Shaping a minibinder against an archaeal archease domain

A site that mixes oily side chains, charged groups and exposed backbone poses a chemical problem: a binder has to displace water from the nonpolar parts without leaving the polar ones short of partners. The target here, an archease domain-containing protein from Archaea, presented such a site to an 88-residue minibinder. All structures and binding effects below came from calculation, not from experiment.

Target sequence: MSYWTLETKADIGICAFSDTLPNLFRELTIGMMSLLMPPEQARKLNQIPRNTAQWNSEINNSLSDYESLLLVWLEEVLYKLEVEGKFLVDSQFMIQPNGTTLTCQAQVSYVDGDLVSRDLEIKAVTSHELLIKNLRSDEVFISPDTAIPEMCGPAWIGNVIFDI

Starting binder sequence: LRFPVAAQGSGFSLFLARTRRGETWLYLTRRFAFSKNIRLPRPYTELTFDDAWDAVRAAGVLDDEQLRALEPVLRRFMARLDAARRRQ

Computed backbone of the complex, before any changes:
């Protein structure tokens, strides 16, 4: 599982690859949190006491709109940080349909956000170029970012742009 | 391959990537630190642990302590690659 930062005009984004959809959500979530802090702070995260919780997100009226689910989830993570002061440092996901909803159940670890130095603010998760795709072995993904080599499947691919 | 090859542990994530031209890449992520695309010296069908290990060391992104932490994760990655190759 890997991620890259994407350059856009006034925005920043991430592109990630994974073997499973839950692991793709993990890579995209960690990628988003990594954007918020300088490298020196990131190296010190292990020194901050962790708490655990379950955070849930869901969407209605689709069992397969993973892009919308990701958007709702990442906005919930930003809400937890900005409103409740909970800086996510790890997550594991169960993504499954439940009746007419699609749910994302996350077991998370977080630290006190007041203890994390941040040098970037994410104002919003956008739907611009938002993508989740299960790339089959005969399919190829070509990123607009030339630093990312083209890839053959199999892979889960995710792309998301943030308003900063 | 018919399924992806990946492994995780100790804050690392490893993913095998291939291009249309048959190039093999290791996408290496260390949580909250970096992501690095490492070109591997041979096709996935012939790739050995030493090939991957030497390529990671040559990439120069890990110190000795981090390399020690990566080693078991890379061995698990290679075991999963071996299993995937046997299913072909």
């Amino acid at each position: 599982m890997s991620y890259w930062t994407l350059e856009t005009k006034a925005d920043i984004g991430i592109c990630a690859f994974s073997d499973t959809l839950p692991n793709l959500f993990r890579e995209l979530t960690i990628g988003m949190m990594s954007l918020l802090m300088p490298p020196e702070q990131a190296r010190k995260l292990n020194q901050i006491p962790r708490n655990t919780a379950q955070w849930n997100s869901e969407i209605n009226n689709s069992l397969s709109d993973y892009e919308s689910l990701l958007l709702v989830w990442l906005e919930e993570v930003l809400y937890k940080l900005e409103v409740e002061g909970k800086f996510l440092v790890d997550s594991q996901f169960m993504i499954q349909p439940n009746g007419t909803t699609l749910t994302c159940q996350a077991q998370v670890s977080y630290v006190d956000g007041d203890l994390v130095s941040r040098d970037l603010e994410i104002k919003a998760v956008t739907s611009h170029e938002l993508l989740i795709k299960n790339l089959r072995s005969d399919e190829v993904f070509i990123s607009p970012d030339t630093a990312i080599p083209e890839m053959c499947g199999p892979a889960w691919i995710g792309n998301v742009i943030f308003d900063i | 391959l018919r399924f992806p090859v990946a492994a995780q542990g100790s804050g690392f994530s490893l993913f095998l990537a291939r291009t249309r031209r048959g190039e093999t890449w290791l996408y290496l992520t260390r949580r909250f630190a970096f992501s690095k695309n490492i070109r591997l010296p041979r096709p996935y069908t012939e790739l050995t642990f030493d090939d991957a290990w030497d390529a990671v060391r040559a990439a120069g992104v890990l110190d000795d302590e981090q390399l020690r932490a990566l080693e078991p994760v890379l061995r698990r990655f290679m075991a999963r690659l071996d299993a995937a190759r046997r299913r072909q």

Each step mutated the running best, initially the starting design, and was compared with it.

The first step changed binder Phe3 to Ile and Leu28 to Pro. Phe3, in a loop, grazed target Pro154, while Leu28, in strand 3, had no lasting target contact. Under these mutations, the interface was predicted to become much weaker, and both were dropped. No reliable bound arrangement emerged. Proline lacks a backbone NH and may have broken the strand, though it was not tested alone.

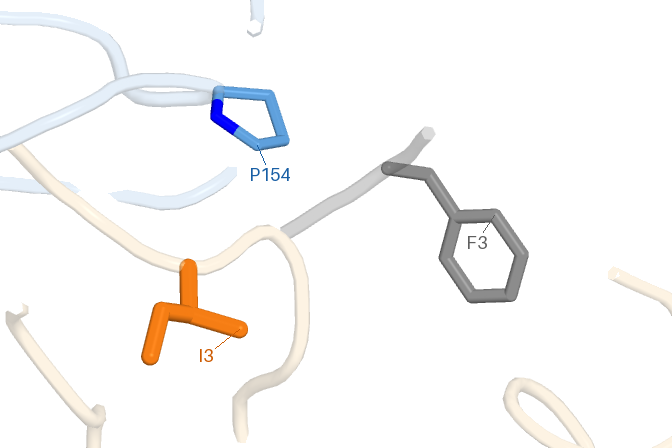
Phe3 to Ile, overlaid on the earlier pose near target Pro154, with the old side chain gray, the new one orange and the target blue. In every panel, a dashed line is a polar contact in that particular model; the text counts only contacts that most of the models share.

The second step combined binder Arg20 to Lys with Tyr27 to Phe. Loop residue Arg20 lay against target Val140 and held Glu150 by a salt bridge and a backbone hydrogen bond. Tyr27, in strand 3, touched target Ser2, Phe17, Pro149 and Met151. Against the running best, the variant's computed binding was judged far worse, and it was discarded. The binder could not be placed with confidence. Lysine may have replaced arginine's broad charged group poorly, but the two effects could not be separated.

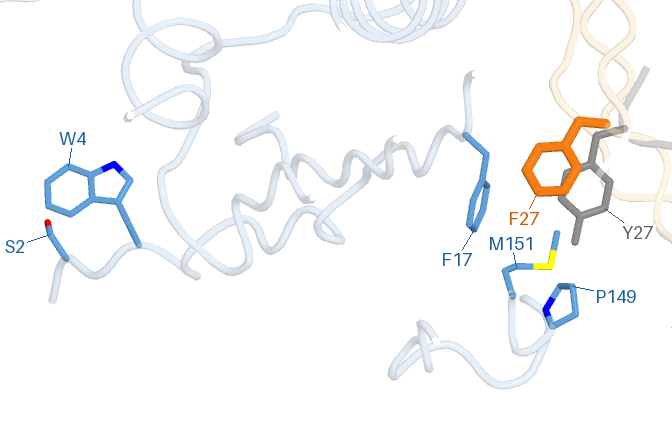
Tyr27 to Phe among target Ser2, Trp4, Phe17, Pro149 and Met151.

The third step looked at binder Ser35 to Arg in strand 4, where serine hydrogen-bonded to the backbone of target Tyr3. The prediction was sharply reduced binding, so serine stayed. No convincing complex formed in the model, perhaps because arginine was too bulky so near the target backbone.

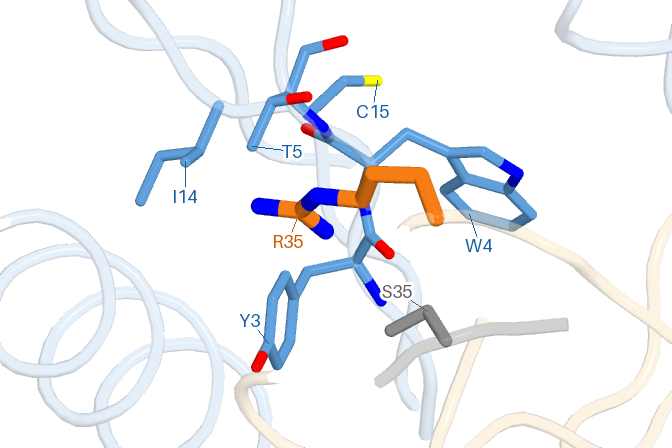
Ser35 to Arg, overlaid on the earlier pose beside target Tyr3, Trp4 and Thr5.

The fourth step changed binder Arg31 to His and Gln66 to Asp. Loop residue Arg31 touched target Ile30 and paired with Asp90, but sat near the target's positive Arg26 and Arg50. Gln66, in helix 2, had no regular target partner. With these mutations, the modelled association seemed to improve, and both were carried forward. His31 kept the contact with target Ile30 and hydrogen-bonded to Glu27, while binder Asp66 made no stable contact at this stage. Relief of charge repulsion was a plausible reason, though neither mutation was isolated.

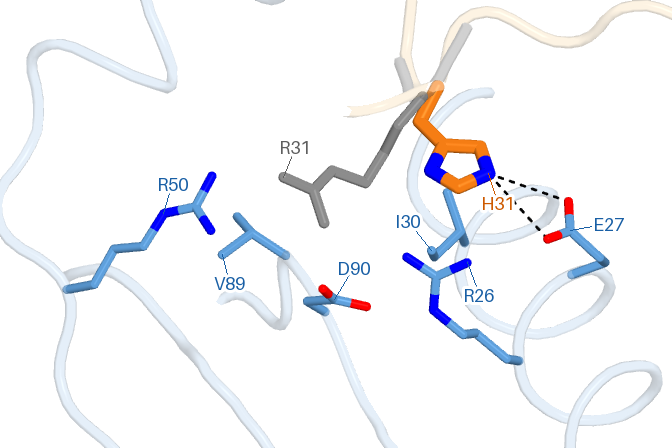
Arg31 to His among target Arg26, Glu27, Ile30, Arg50 and Asp90.

The fifth step changed binder Arg2 to Pro, at a loop position that brushed target Ser137 and Pro154. Taken alone, this variant was expected to bind more tightly than the running best, and replaced it. Pro2 only skimmed target Pro154, while binder Gln8 gained a hydrogen bond to target Asn23. Proline may have helped by stiffening the start of the chain.

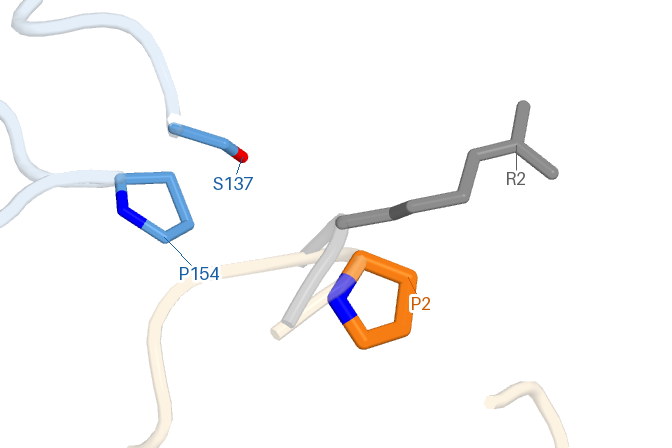
Arg2 to Pro near target Ser137 and Pro154.

The sixth step paired binder Phe15 to Leu with Asn37 to Thr. Phe15, in strand 2, nestled against target Phe17, Ser18, Met151 and Ala155. Asn37, in strand 4, lightly met target Ala147 and Pro149. Under this pair, the interface was predicted to become far weaker, and neither was kept. The binder's placement became uncertain. Losing the well-surrounded aromatic ring was the likelier cause, although threonine could have contributed.

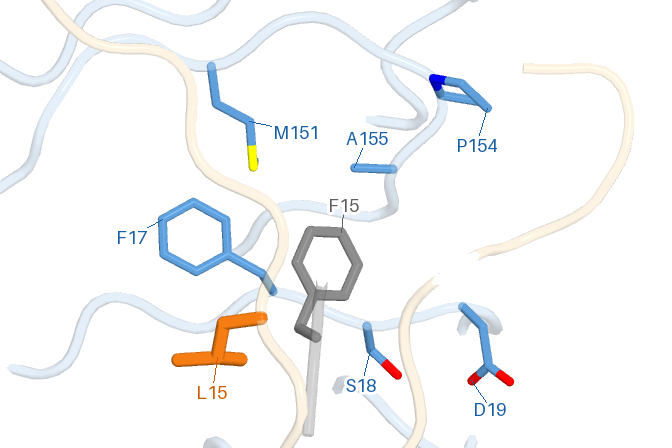
Phe15 to Leu, overlaid on the earlier pose among target Phe17, Ser18, Met151 and Ala155.

The seventh step changed binder Leu1 to Gly. This terminal leucine rested on target Pro154, and its backbone hydrogen-bonded to target Ser137. Computed binding was judged much worse than that of the running best, so leucine remained. No dependable pose was found. Glycine probably both removed a nonpolar contact and loosened the chain end.

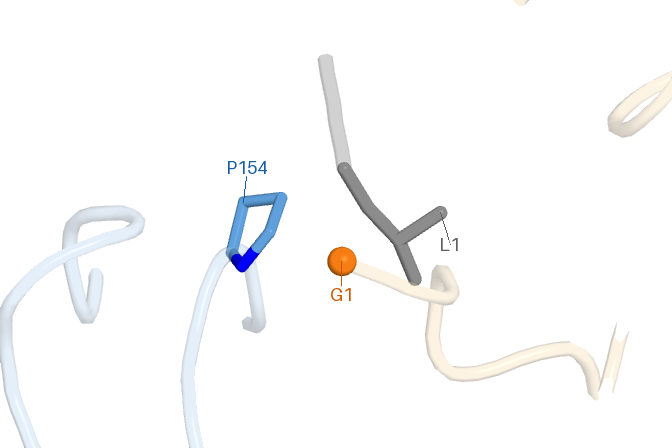
Leu1 to Gly beside target Pro154.

The eighth step examined binder Arg18 to Met with Phe32 to Asn. Arg18, in strand 2, hydrogen-bonded to the backbones of target Cys152 and Gly153. Loop residue Phe32 sat among target Ile30, Met33, Ser34, Met37, Leu45 and Val89. The prediction was a large loss of binding, and the pair was rejected. Met18 kept the backbone bond to target Cys152, but Asn32 reached only target Leu45. Binder Tyr27 also lost target Pro149, and His31 its bond to target Glu27. A small polar amide probably suited this greasy pocket poorly, though it was not tried alone.

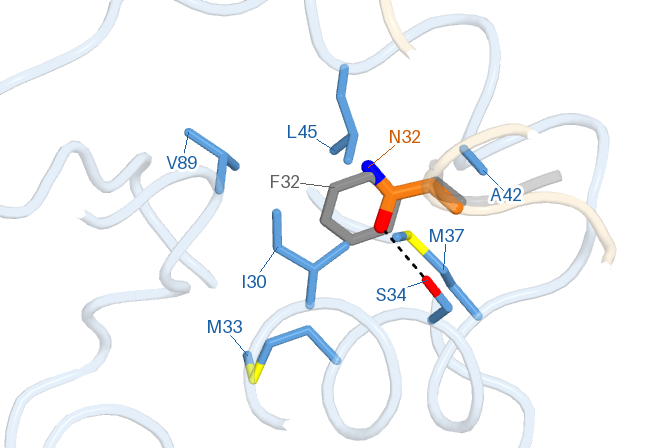
Phe32 to Asn among target Ile30, Met33, Met37, Leu45 and Val89.

The ninth step changed binder Ser13 to Val in strand 2, where serine hydrogen-bonded to target Glu27. With valine, the modelled association seemed to deteriorate severely, so serine was retained. The calculation settled on no trustworthy complex. Valine has no hydroxyl and likely crowded the carboxylate without offering it a bond.

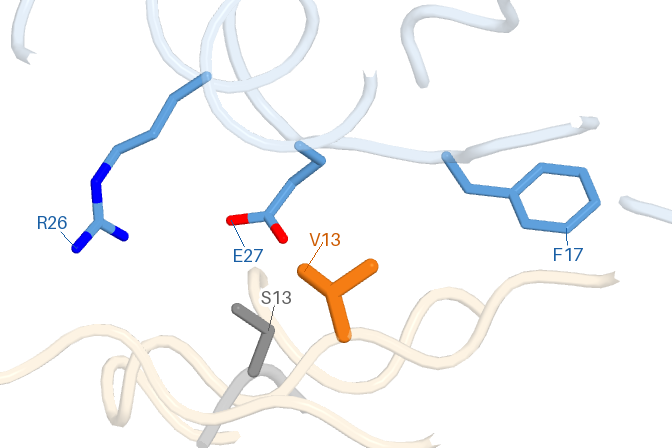
Ser13 to Val near target Phe17, Arg26 and Glu27.

The tenth step changed binder Tyr27 to Met. The tyrosine at this point touched target Phe17 and Pro149. On its own, the mutation was expected to give tighter binding than the running best, and it was adopted. Met27 kept both contacts, and binder Asn37 gained a hydrogen bond to the backbone of target Ala147. A long, flexible side chain may have let the neighboring strand settle closer.

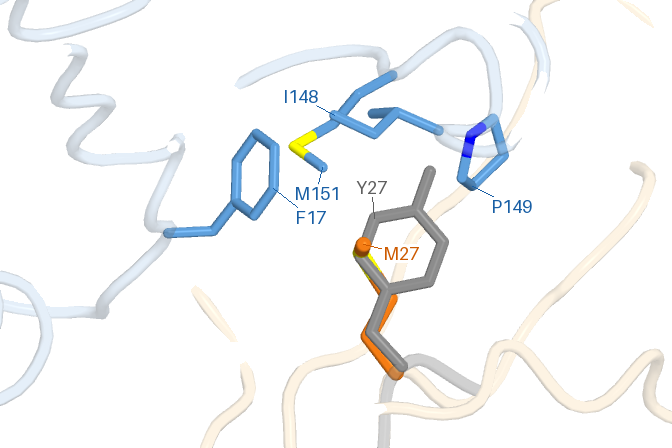
Tyr27 to Met among target Phe17, Ile148, Pro149 and Met151.

The eleventh step changed binder Phe15 to Tyr, adding a hydroxyl to the ring that lay against target Phe17, Ser18, Met151 and Ala155. Under this mutation, the interface was predicted to become much weaker, and phenylalanine stayed. Tyr15 kept all those contacts and added a hydrogen bond to the backbone of target Pro154, so the contacts did not explain the result. Burying the hydroxyl may have cost more than the bond repaid.

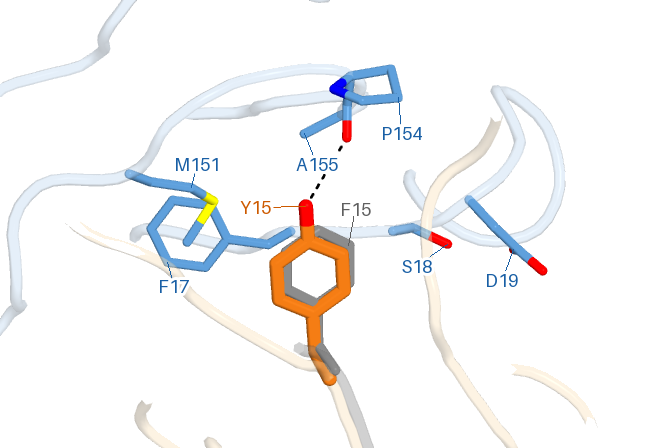
Phe15 to Tyr among target Phe17, Ser18, Met151, Pro154 and Ala155.

The twelfth step changed binder Met27 to Val, where methionine touched target Phe17 and Pro149. Set against the running best, its computed binding was judged far worse, and methionine was kept. Val27 reached only target Pro149, and the binder shifted. Its Phe15, Ala17 and Phe32 picked up target Ile148, Pro149 and Pro39, respectively, but its Pro4 and Ala6 left target Asp19, and Gln8 lost target Asn23. Short, branched valine apparently could not fill the same space.

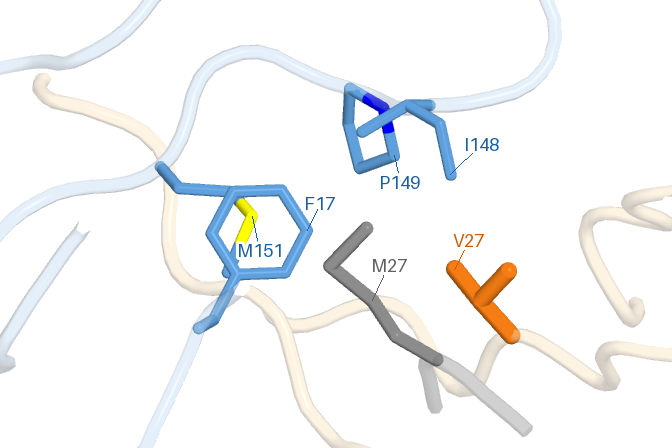
Met27 to Val among target Phe17, Ile148, Pro149 and Met151.

The thirteenth step looked at binder Phe3 to Glu with Asn37 to Ala. Phe3 grazed target Pro154, and Asn37 bonded to the backbone of target Ala147. The prediction was enhanced binding, and both joined the running best. Glu3 remained peripheral, while Ala37 lay against target Pro149. Binder Phe32 reached target Phe87, and binder Asp63 and Glu65 formed salt bridges with target Arg43, although Gln8 lost target Asn23 and Met27 lost target Phe17. A subtle reseating may have been responsible, but neither mutation could be credited alone.

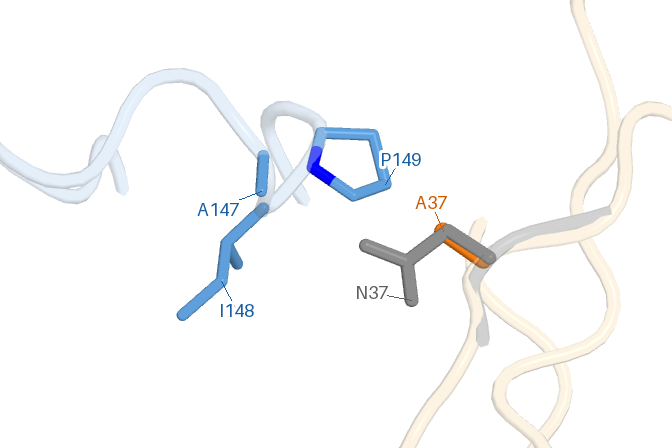
Asn37 to Ala beside target Ala147, Ile148 and Pro149.

The fourteenth step changed binder Phe32 to Val. The ring was surrounded by target Ile30, Met33, Ser34, Met37, Ala42, Leu45, Phe87 and Val89. With valine, the modelled association seemed to deteriorate greatly, and the mutation was dropped. Val32 touched only target Ser34, Met37 and Ala42. Binder Asp63 and Glu65 lost their bridges to target Arg43, and Gln8 its contact with target Arg26. The pocket seemingly needed bulk as well as nonpolar character.

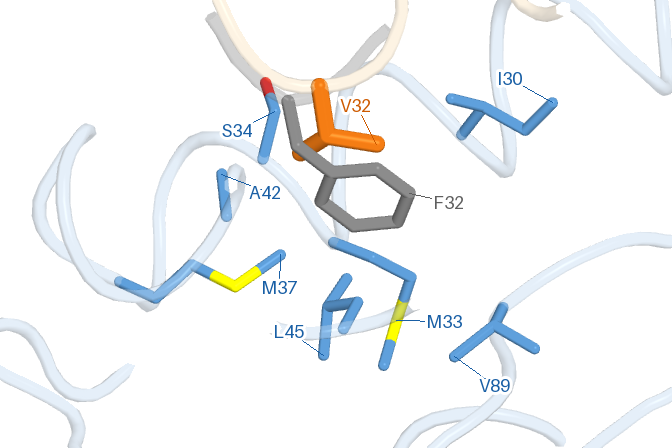
Phe32 to Val among target Ile30, Ser34, Met37, Ala42 and Leu45.

The fifteenth step combined binder Phe15 to Tyr with Thr19 to Asp, both in strand 2. Phe15 still met target Phe17, Ser18, Met151 and Ala155, and Thr19 touched target Glu150. This variant was expected to bind less tightly than the running best and was set aside. Tyr15 lost target Ala155, while Asp19 stayed against target Glu150. A buried hydroxyl and neighboring negative charges were both possible costs.

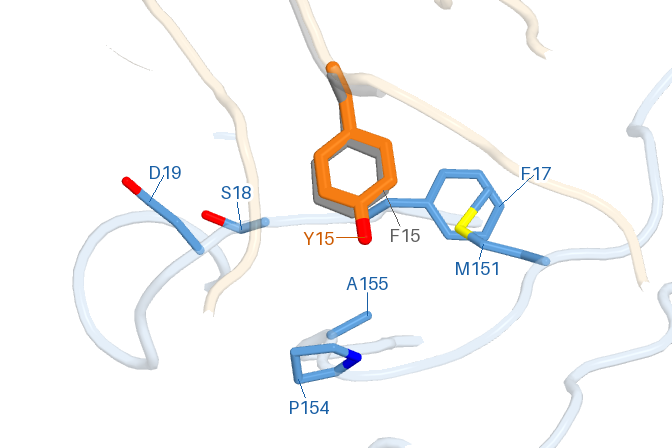
Phe15 to Tyr near target Phe17, Ser18, Met151 and Ala155.

The sixteenth step changed binder Arg18 to Ile, where arginine bonded to the backbones of target Cys152 and Gly153. Under this mutation, the predicted interface became neither appreciably stronger nor weaker, and the running best stood. Ile18 kept only the bond to target Cys152. Binder Leu1 gained contact with that cysteine, and Phe15 lost target Ala155. Position 18 seemed to work mainly through its backbone, which also pointed to Phe32 as the more important loss in the eighth step.

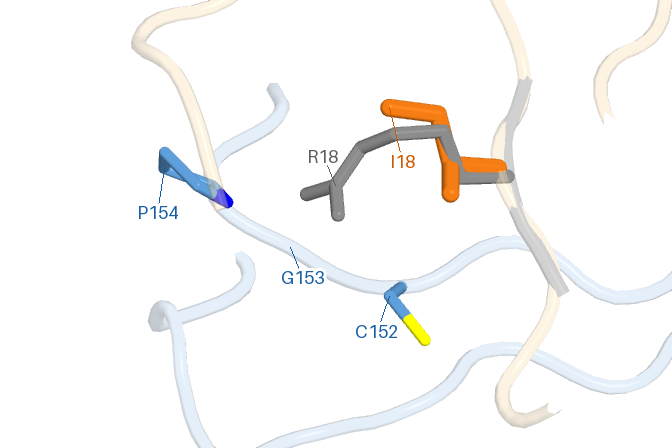
Arg18 to Ile beside target Cys152, Gly153 and Pro154.

The best design overall came from the thirteenth step and carried Arg2 to Pro, Phe3 to Glu, Tyr27 to Met, Arg31 to His, Asn37 to Ala and Gln66 to Asp. Its predicted binding was far better than the start's, and its interface was modelled with confidence.

Final binder sequence: LPEPVAAQGSGFSLFLARTRRGETWLMLTRHFAFSKAIRLPRPYTELTFDDAWDAVRAAGVLDDEDLRALEPVLRRFMARLDAARRRQ

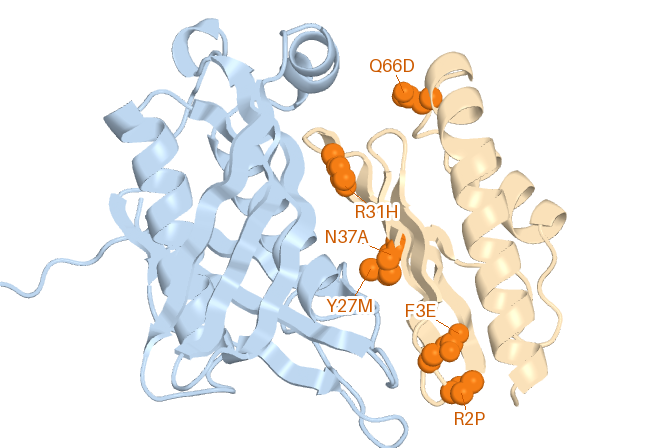
The whole final complex, with the target pale blue, the binder pale orange and the side chains that differ from the start as orange spheres.

The predictions favored a binder anchored by two phenylalanines: Phe32 in the pocket lined by target Ile30, Met33, Met37, Leu45, Phe87 and Val89, and Phe15 against target Phe17, Met151 and Ala155. Beside target Pro149, they preferred flexible Met27 and, as part of a pair, small Ala37. At the binder's tip, they favored Leu1 followed by Pro2.

The favored polar contacts joined binder Ser13 to target Glu27, Arg20 to target Glu150, and the backbone at position 18 to target Cys152. The best design also set its acidic Asp63, Glu65 and Asp66 against target Arg43, and had histidine at position 31, where arginine had faced like charges. The predictions argued against shrinking either anchor or making it more polar, against valine at 13 or 27, arginine at 35 and glycine at 1, and probably against proline within a strand.